How does a small helical protein hold on to a surface where oily side chains sit among charged ones? Covering the oily groups is favorable, but any charge stripped of water along the way needs a new partner. That is the problem at this site on the bacterial co-chaperonin GroES.

The target's sequence is: MSFKPLYDRIAIKPIEHEEKTKGGIIIPDTAKEKPMQGEVVAVGKGVRNEKGEVHPLELKVGDKVLYGKWAGTEIKVKGEDLIVMKESDVFGIIN

The starting design, an 86-residue minibinder, is: SPEERRAIAEFAGEIKKFLESASDSPEGRLKLRKMIIHARTFGDYAAEKGFDADDIRAARRAARAGTVEAFRELWEYLRRKYRLPQ

Co-folded model of the target and the binder:
């Protein structure tokens, strides 16, 4: 990955919610209302607080995350579609 | 613009659904935190797209206040301005 987010930004690769069931059926009816999912592919080094301390992000490359439809800005890096957002825009980590 | 109205209607619908399920339970508090993030990110999205400045400020004000009442006021503001269904 050649893109490096600054400060508290992260880069996310969107993950499709539609996963094949064992029957091969896609269930699209509820997908429109689900939170978006993505995999973190790059993280910033963190932000400096008011005391000058740099606080690294909690998110790590490889984390699976949930986020909202309004979050972030789409970018394209070497043909890959990514979304850049602040760590605070993420709802949570999926384990 | 038609894009702006669609986005506003969609965002307002998210607020309405949140309000219909609002509660003081731990689940209700989690939904409130998610709604705060939704409103803040919608404000950023709307600003990037050049939406009506009053609407951007309203969304951001509700996110900063972070209360069910603030989102109820935001819903009423948008509903009246854009004549949205109840």
């Amino acid at each position: 990955m050649s893109f490096k987010p600054l400060y508290d930004r992260i880069a996310i690769k969107p993950i499709e919610h539609e996963e094949k069931t064992k029957g091969g059926i896609i269930i699209p009816d509820t997908a429109k209302e689900k939170p978006m999912q993505g995999e973190v592919v790059a993280v910033g080094k963190g932000v400096r607080n008011e005391k000058g301390e740099v606080h690294p992000l909690e998110l790590k490359v490889g984390d699976k995350v949930l986020y909202g439809k309004w979050a972030g800005t789409e970018i394209k890096v070497k043909g890959e579609d990514l979304i850049v957002m602040k760590e605070s825009d993420v709802f949570g980590i999926i384990n | 613009s038609p894009e702006e109205r669609r986005a506003i209607a969609e965002f307002a619908g998210e607020i309405k659904k949140f309000l219909e399920s609002a509660s003081d339970s731990p689940e209700g508090r989690l939904k409130l935190r998610k709604m705060i993030i939704h409103a803040r990110t919608f404000g950023d999205y709307a600003a990037e797209k050049g939406f009506d400045a009053d609407d951007i400020r309203a969304a951001r004000r509700a996110a900063r206040a972070g209360t069910v009442e603030a989102f109820r006021e935001l819903w009423e503001y948008l509903r009246r301005k854009y004549r949205l269904p109840q």

Nobody has measured binding here; every structure and outcome is a computed prediction.

The target offers aromatic rings at Trp70 and Phe91, and charges at Glu33, Lys69 and Asp89. The binder faces them with its first two helices, and each variant is made from the running best.

Does T41N weaken binding? Yes, the predicted loss is large. Thr41, in the binder's second helix, rests against the target's Trp70, Ala71 and Asp89, and with asparagine there the binder has no reliable placement. Asparagine is more polar and lacks threonine's methyl group, which may matter in this spot.

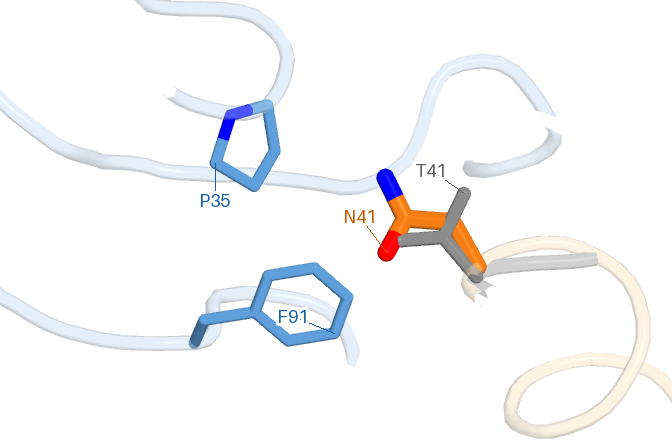
T41N is shown with the old binder laid onto the new pose, the old side chain gray, the new one orange, and target residues Pro35 and Phe91 blue. These views use one predicted model apiece and draw its polar contacts as dashes; only those that persist from model to model count as bonds in the text.

So if we introduce K34M, does binding go down? No, it is predicted to go up. Both side chains lie against the target's Phe91, but methionine brings no charge, which probably suits that ring better. The binder's His38 also gains contact with the target's Trp70. This variant becomes the running best.

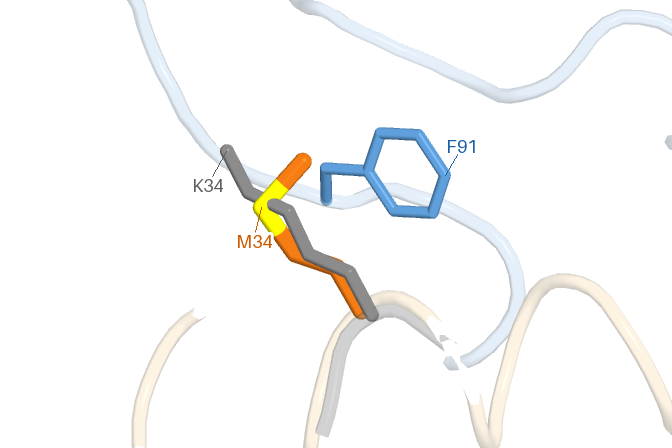
K34M is shown beside the target's Phe91.

Do K17R, M34W and E48R together undermine what the running best does well? No, in the prediction they build on it. Arg17 keeps lysine's salt bridge to the target's Glu33 and adds packing against it. Trp34 reaches beyond Phe91 to the target's Pro35 and Leu66, covering more nonpolar surface. Where Glu48 only grazes the target's Thr73, Arg48 hydrogen-bonds to the backbone of Gly72. Any of these could contribute, and all three are carried forward.

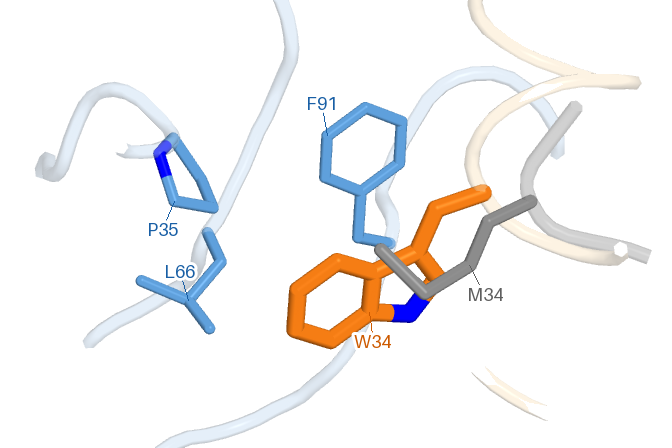
M34W is shown with the target's Pro35, Leu66 and Phe91.

What does H38Y do to affinity? It lowers the computed affinity. Histidine and tyrosine both touch and hydrogen-bond to the target's Trp70, so the contacts do not explain the loss. The larger ring may be harder to accommodate.

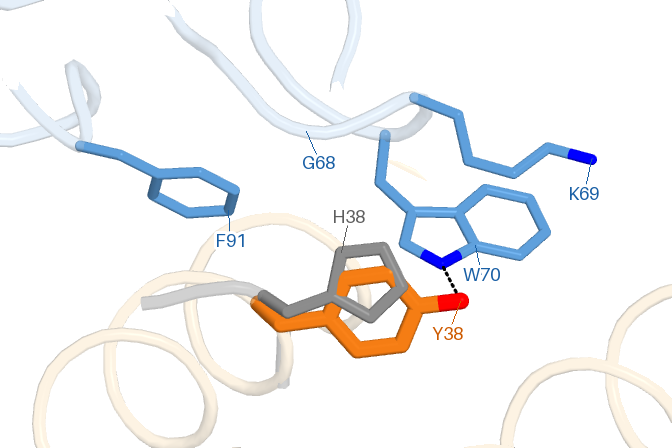
H38Y is shown with the target's Gly68, Lys69, Trp70 and Phe91.

Is binding gained or reduced with I37Q? Predicted binding is sharply reduced. Ile37, in the second helix, leans on the target's Asp89 and Phe91. Glutamine keeps both contacts and adds hydrogen bonds to the target's backbone at Ser88, Asp89 and Val90. Those bonds may fail to repay the cost of taking an amide out of water and giving up isoleucine's fit.

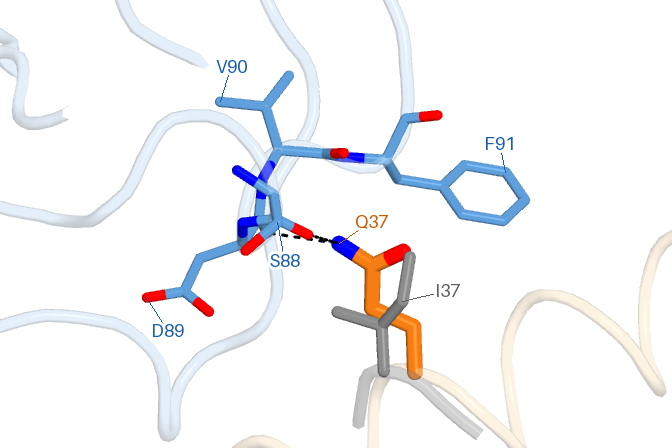
I37Q is shown with the target's Ser88, Asp89, Val90 and Phe91.

Does E10K loosen or tighten the binder's grip? It loosens the modelled grip. Glu10, in the first helix, touches the target's Trp70 and forms a salt bridge with Lys69. Lysine keeps only the Trp70 contact, and the binder's Trp34 also loses touch with the target's Pro35. Replacing an attractive pair with like charges is the likely cause.

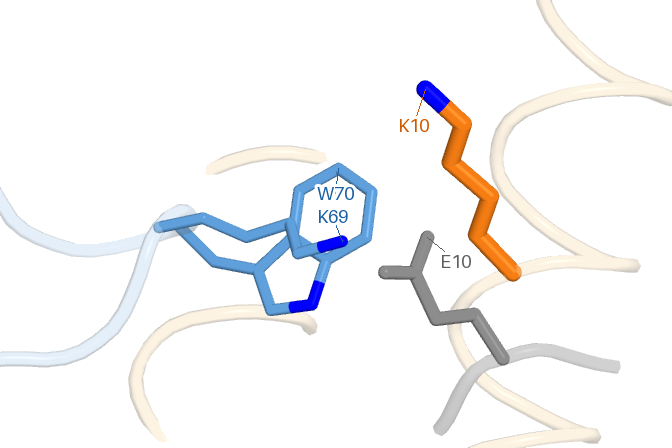
E10K is shown with the target's Lys69 and Trp70.

Does T41W weaken binding? Yes, severely, according to the prediction. Threonine's contacts with the target's Trp70, Ala71 and Asp89 give way to a complex with no dependable arrangement. Tryptophan is probably too large for the space.

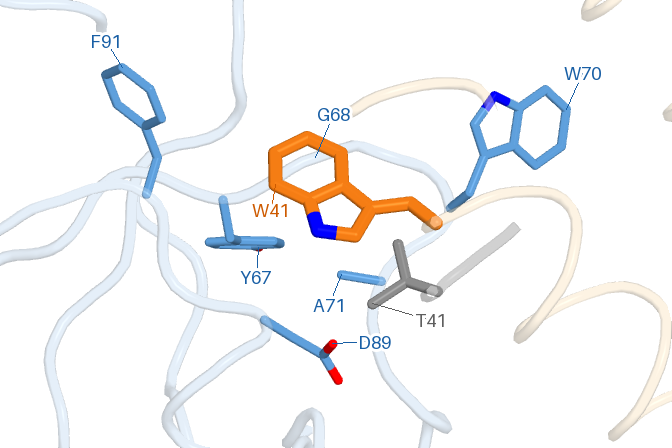
T41W is shown with target residues including Trp70, Ala71, Asp89 and Phe91.

If we introduce F42L, does binding go down? Yes, predicted binding drops steeply. Leucine on the second helix still meets the target's Trp70, as phenylalanine does, but the binder's Glu14 loses its hydrogen bond to that residue. The broad phenyl ring may help hold Trp70 in position for its other partners.

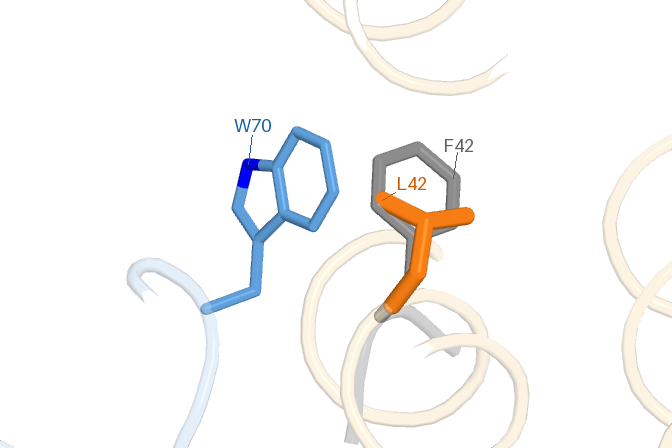
F42L is shown beside the target's Trp70.

Do W34L, I37D and Y45V undermine the running best? Yes, the computed setback is large, and the binder can no longer be placed with confidence. Before the replacements, Trp34 and Ile37 cover the target's Phe91, and Tyr45 lies against its Trp70. Shrinking two aromatic residues and putting an acid near the target's Asp89 could each hurt, but their effects cannot be separated.

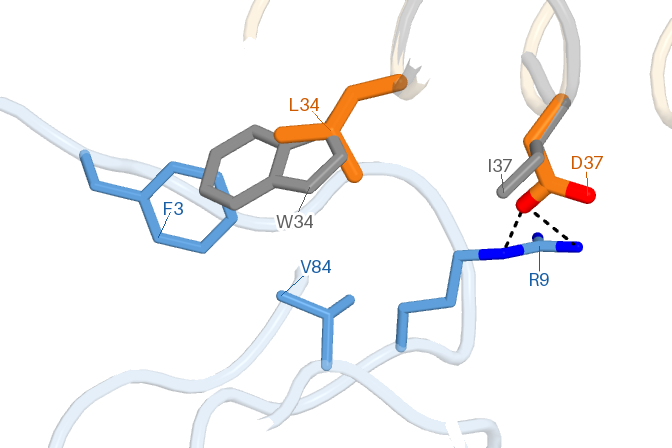
W34L and I37D are shown with the old binder laid onto the new pose, along with the target's Phe3, Arg9 and Val84.

What do A7L, E10D and R17H do to affinity? Nothing meaningful; predicted affinity holds steady. Along the first helix, Leu7 touches the target's Trp70 as alanine does, Asp10 keeps the salt bridge to Lys69 but loses glutamate's packing, and His17 gives up Glu33 without finding a lasting partner. The binder's His38 gains contact with the target's Phe91. These changes may be minor or may cancel, and none is carried forward.

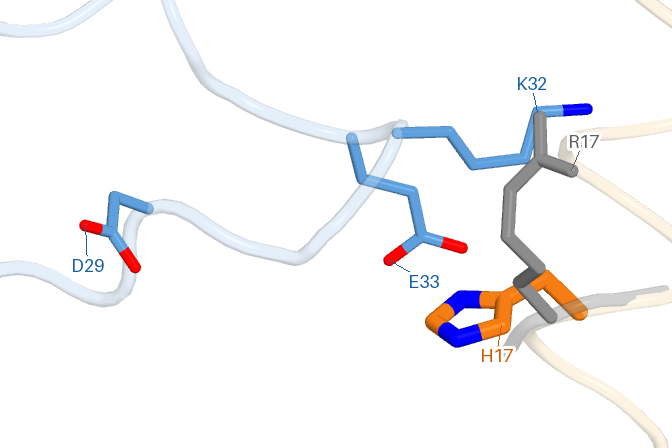
R17H is shown with the target's Asp29, Lys32 and Glu33.

Is binding gained or reduced with T41Y? It is greatly reduced in the prediction, again with no trustworthy placement. Since an amide and two aromatic rings all fare badly, the space by the target's Trp70, Ala71 and Asp89 seems to need threonine's small, branched shape.

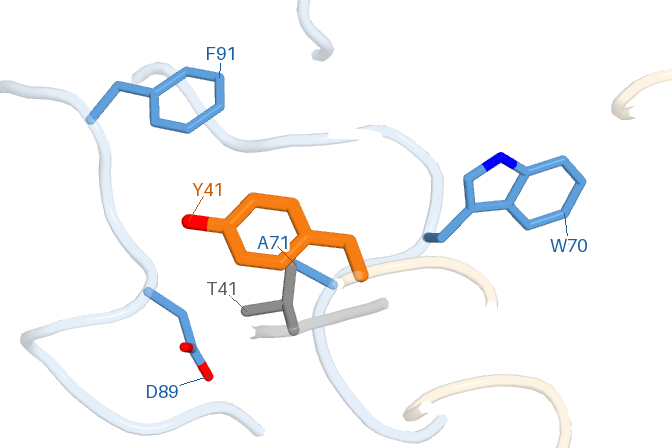
T41Y is shown with the target's Trp70, Ala71, Asp89 and Phe91.

Would you say F11D weakens or strengthens the grip? It weakens the predicted grip. Old and new side chains only brush the target's Trp70, yet that residue loses its hydrogen bond with the binder's Glu14 and its packing against His38, which picks up the target's Phe91. Phe11 may support its neighbors in a way a short, charged side chain cannot.

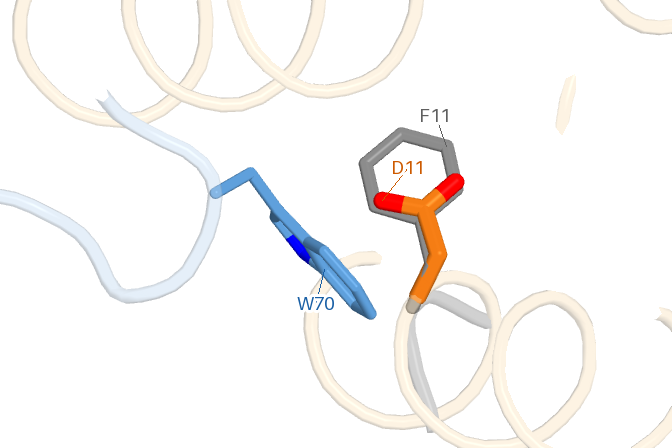
F11D is shown beside the target's Trp70.

Do F11I, R17L and F42L weaken binding? Yes, they are predicted to. Ile11 and Leu42 both touch the target's Trp70, but Glu14 again loses its hydrogen bond there. Leu17 trades the salt bridge with the target's Glu33 for contact with Lys32. Elsewhere, the binder's Phe18 meets the target's Thr30, while its Glu10 and Glu27 approach like charges on the target, Glu33 and Asp29. The loss is milder than with F42L alone, so the other replacements may partly compensate.

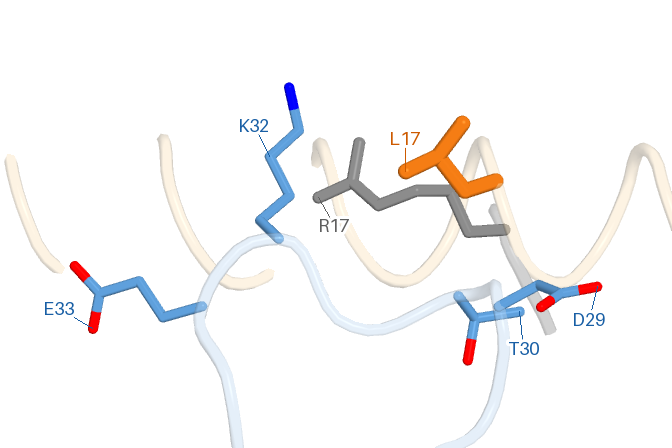
R17L is shown with the target's Asp29, Thr30, Lys32 and Glu33.

So if we introduce H38T, does binding go down? No, computed binding goes up. Threonine gives up histidine's hydrogen bond and packing with the target's Trp70, and only skims that ring and Phe91. The contacts do not account for the gain, though relief of crowding would fit both this result and the loss with tyrosine. Thr38 joins the running best.

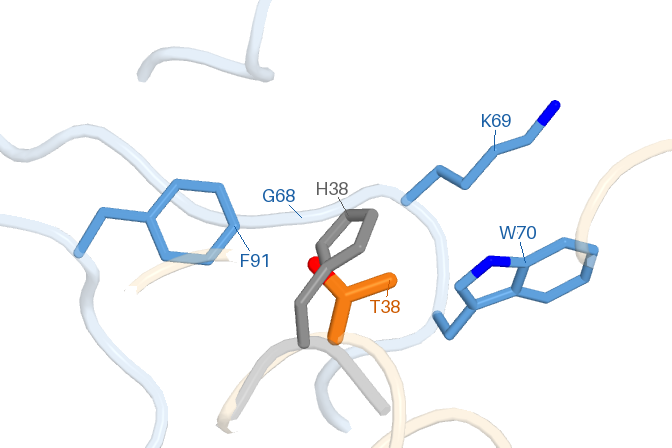
H38T is shown with the target's Gly68, Lys69, Trp70 and Phe91.

Does I37K undermine what the running best does well? Yes, predicted binding suffers. Lysine keeps contact with the target's Phe91, exchanges Asp89 for Val90 and hydrogen-bonds to the backbone of Ser88, while the binder's Arg17 gains packing against the target's Glu33. As with glutamine, a polar tip seems a poor trade for isoleucine's fit.

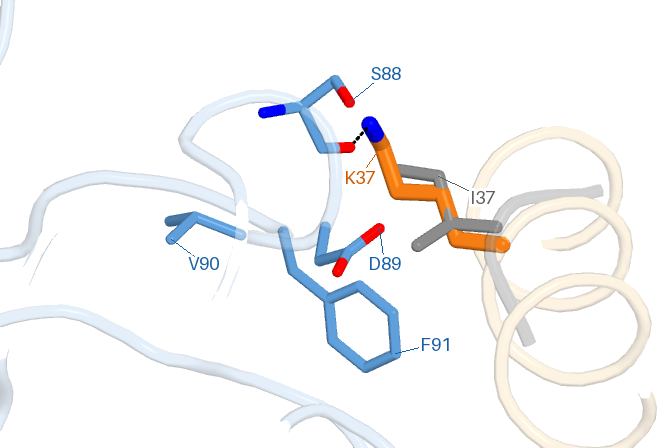
I37K is shown with the target's Ser88, Asp89, Val90 and Phe91.

What does I37F do to affinity? It lowers the expected affinity a great deal. Phenylalanine adds the target's Val90 to isoleucine's contacts, and the binder's Arg48 gains a hydrogen bond to the backbone of Trp70. However, the binder's Thr41 loses its hold on the target's Trp70 and Ala71. The ring probably disturbs that neighbor, so being nonpolar appears not to be enough here.

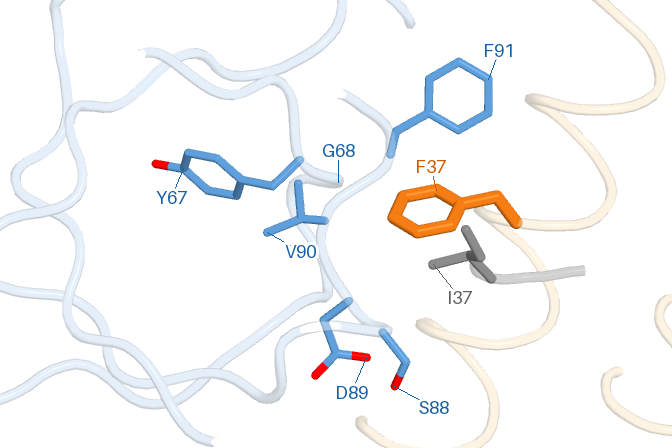
I37F is shown with target residues including Ser88, Asp89, Val90 and Phe91.

The best design overall is the H38T variant, which differs from the start by K17R, K34W, H38T and E48R and is predicted to bind far better. In its confidently modelled interface, Arg17 lies against the target's Ala31, so its pairing with Glu33 appears changeable.

Its sequence is: SPEERRAIAEFAGEIKRFLESASDSPEGRLKLRWMIITARTFGDYAARKGFDADDIRAARRAARAGTVEAFRELWEYLRRKYRLPQ

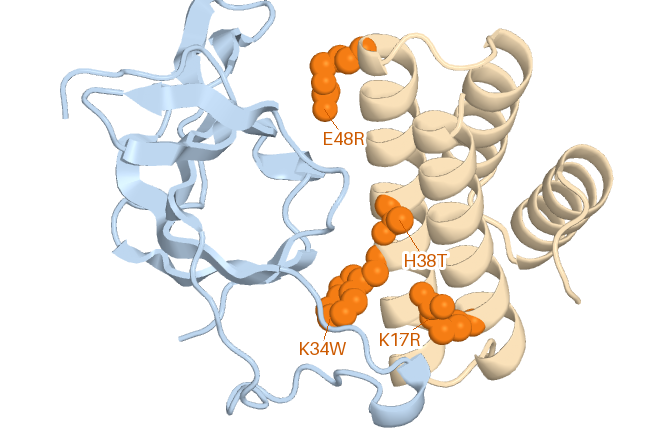
The whole final complex is shown with the target pale blue, the binder pale orange, and side chains that differ from the start as orange spheres.

What, then, does this target want from a binder? The predictions favor surrounding its Trp70 with a small, branched Thr41, an aromatic Phe42 and a hydrogen bond from Glu14, with Phe11 and Tyr45 alongside. Over its Phe91, they favor a compact, nonpolar Ile37 and a hydrophobic residue at binder position 34, methionine or, in the best design, tryptophan. Between those two target rings, they prefer a small threonine at position 38, and opposite its Lys69, an acid at position 10. They disfavor bulk at binder positions 37, 38 and 41, polar replacements at 11 and 37, asparagine at 41, leucine at 42 and a positive charge at 10.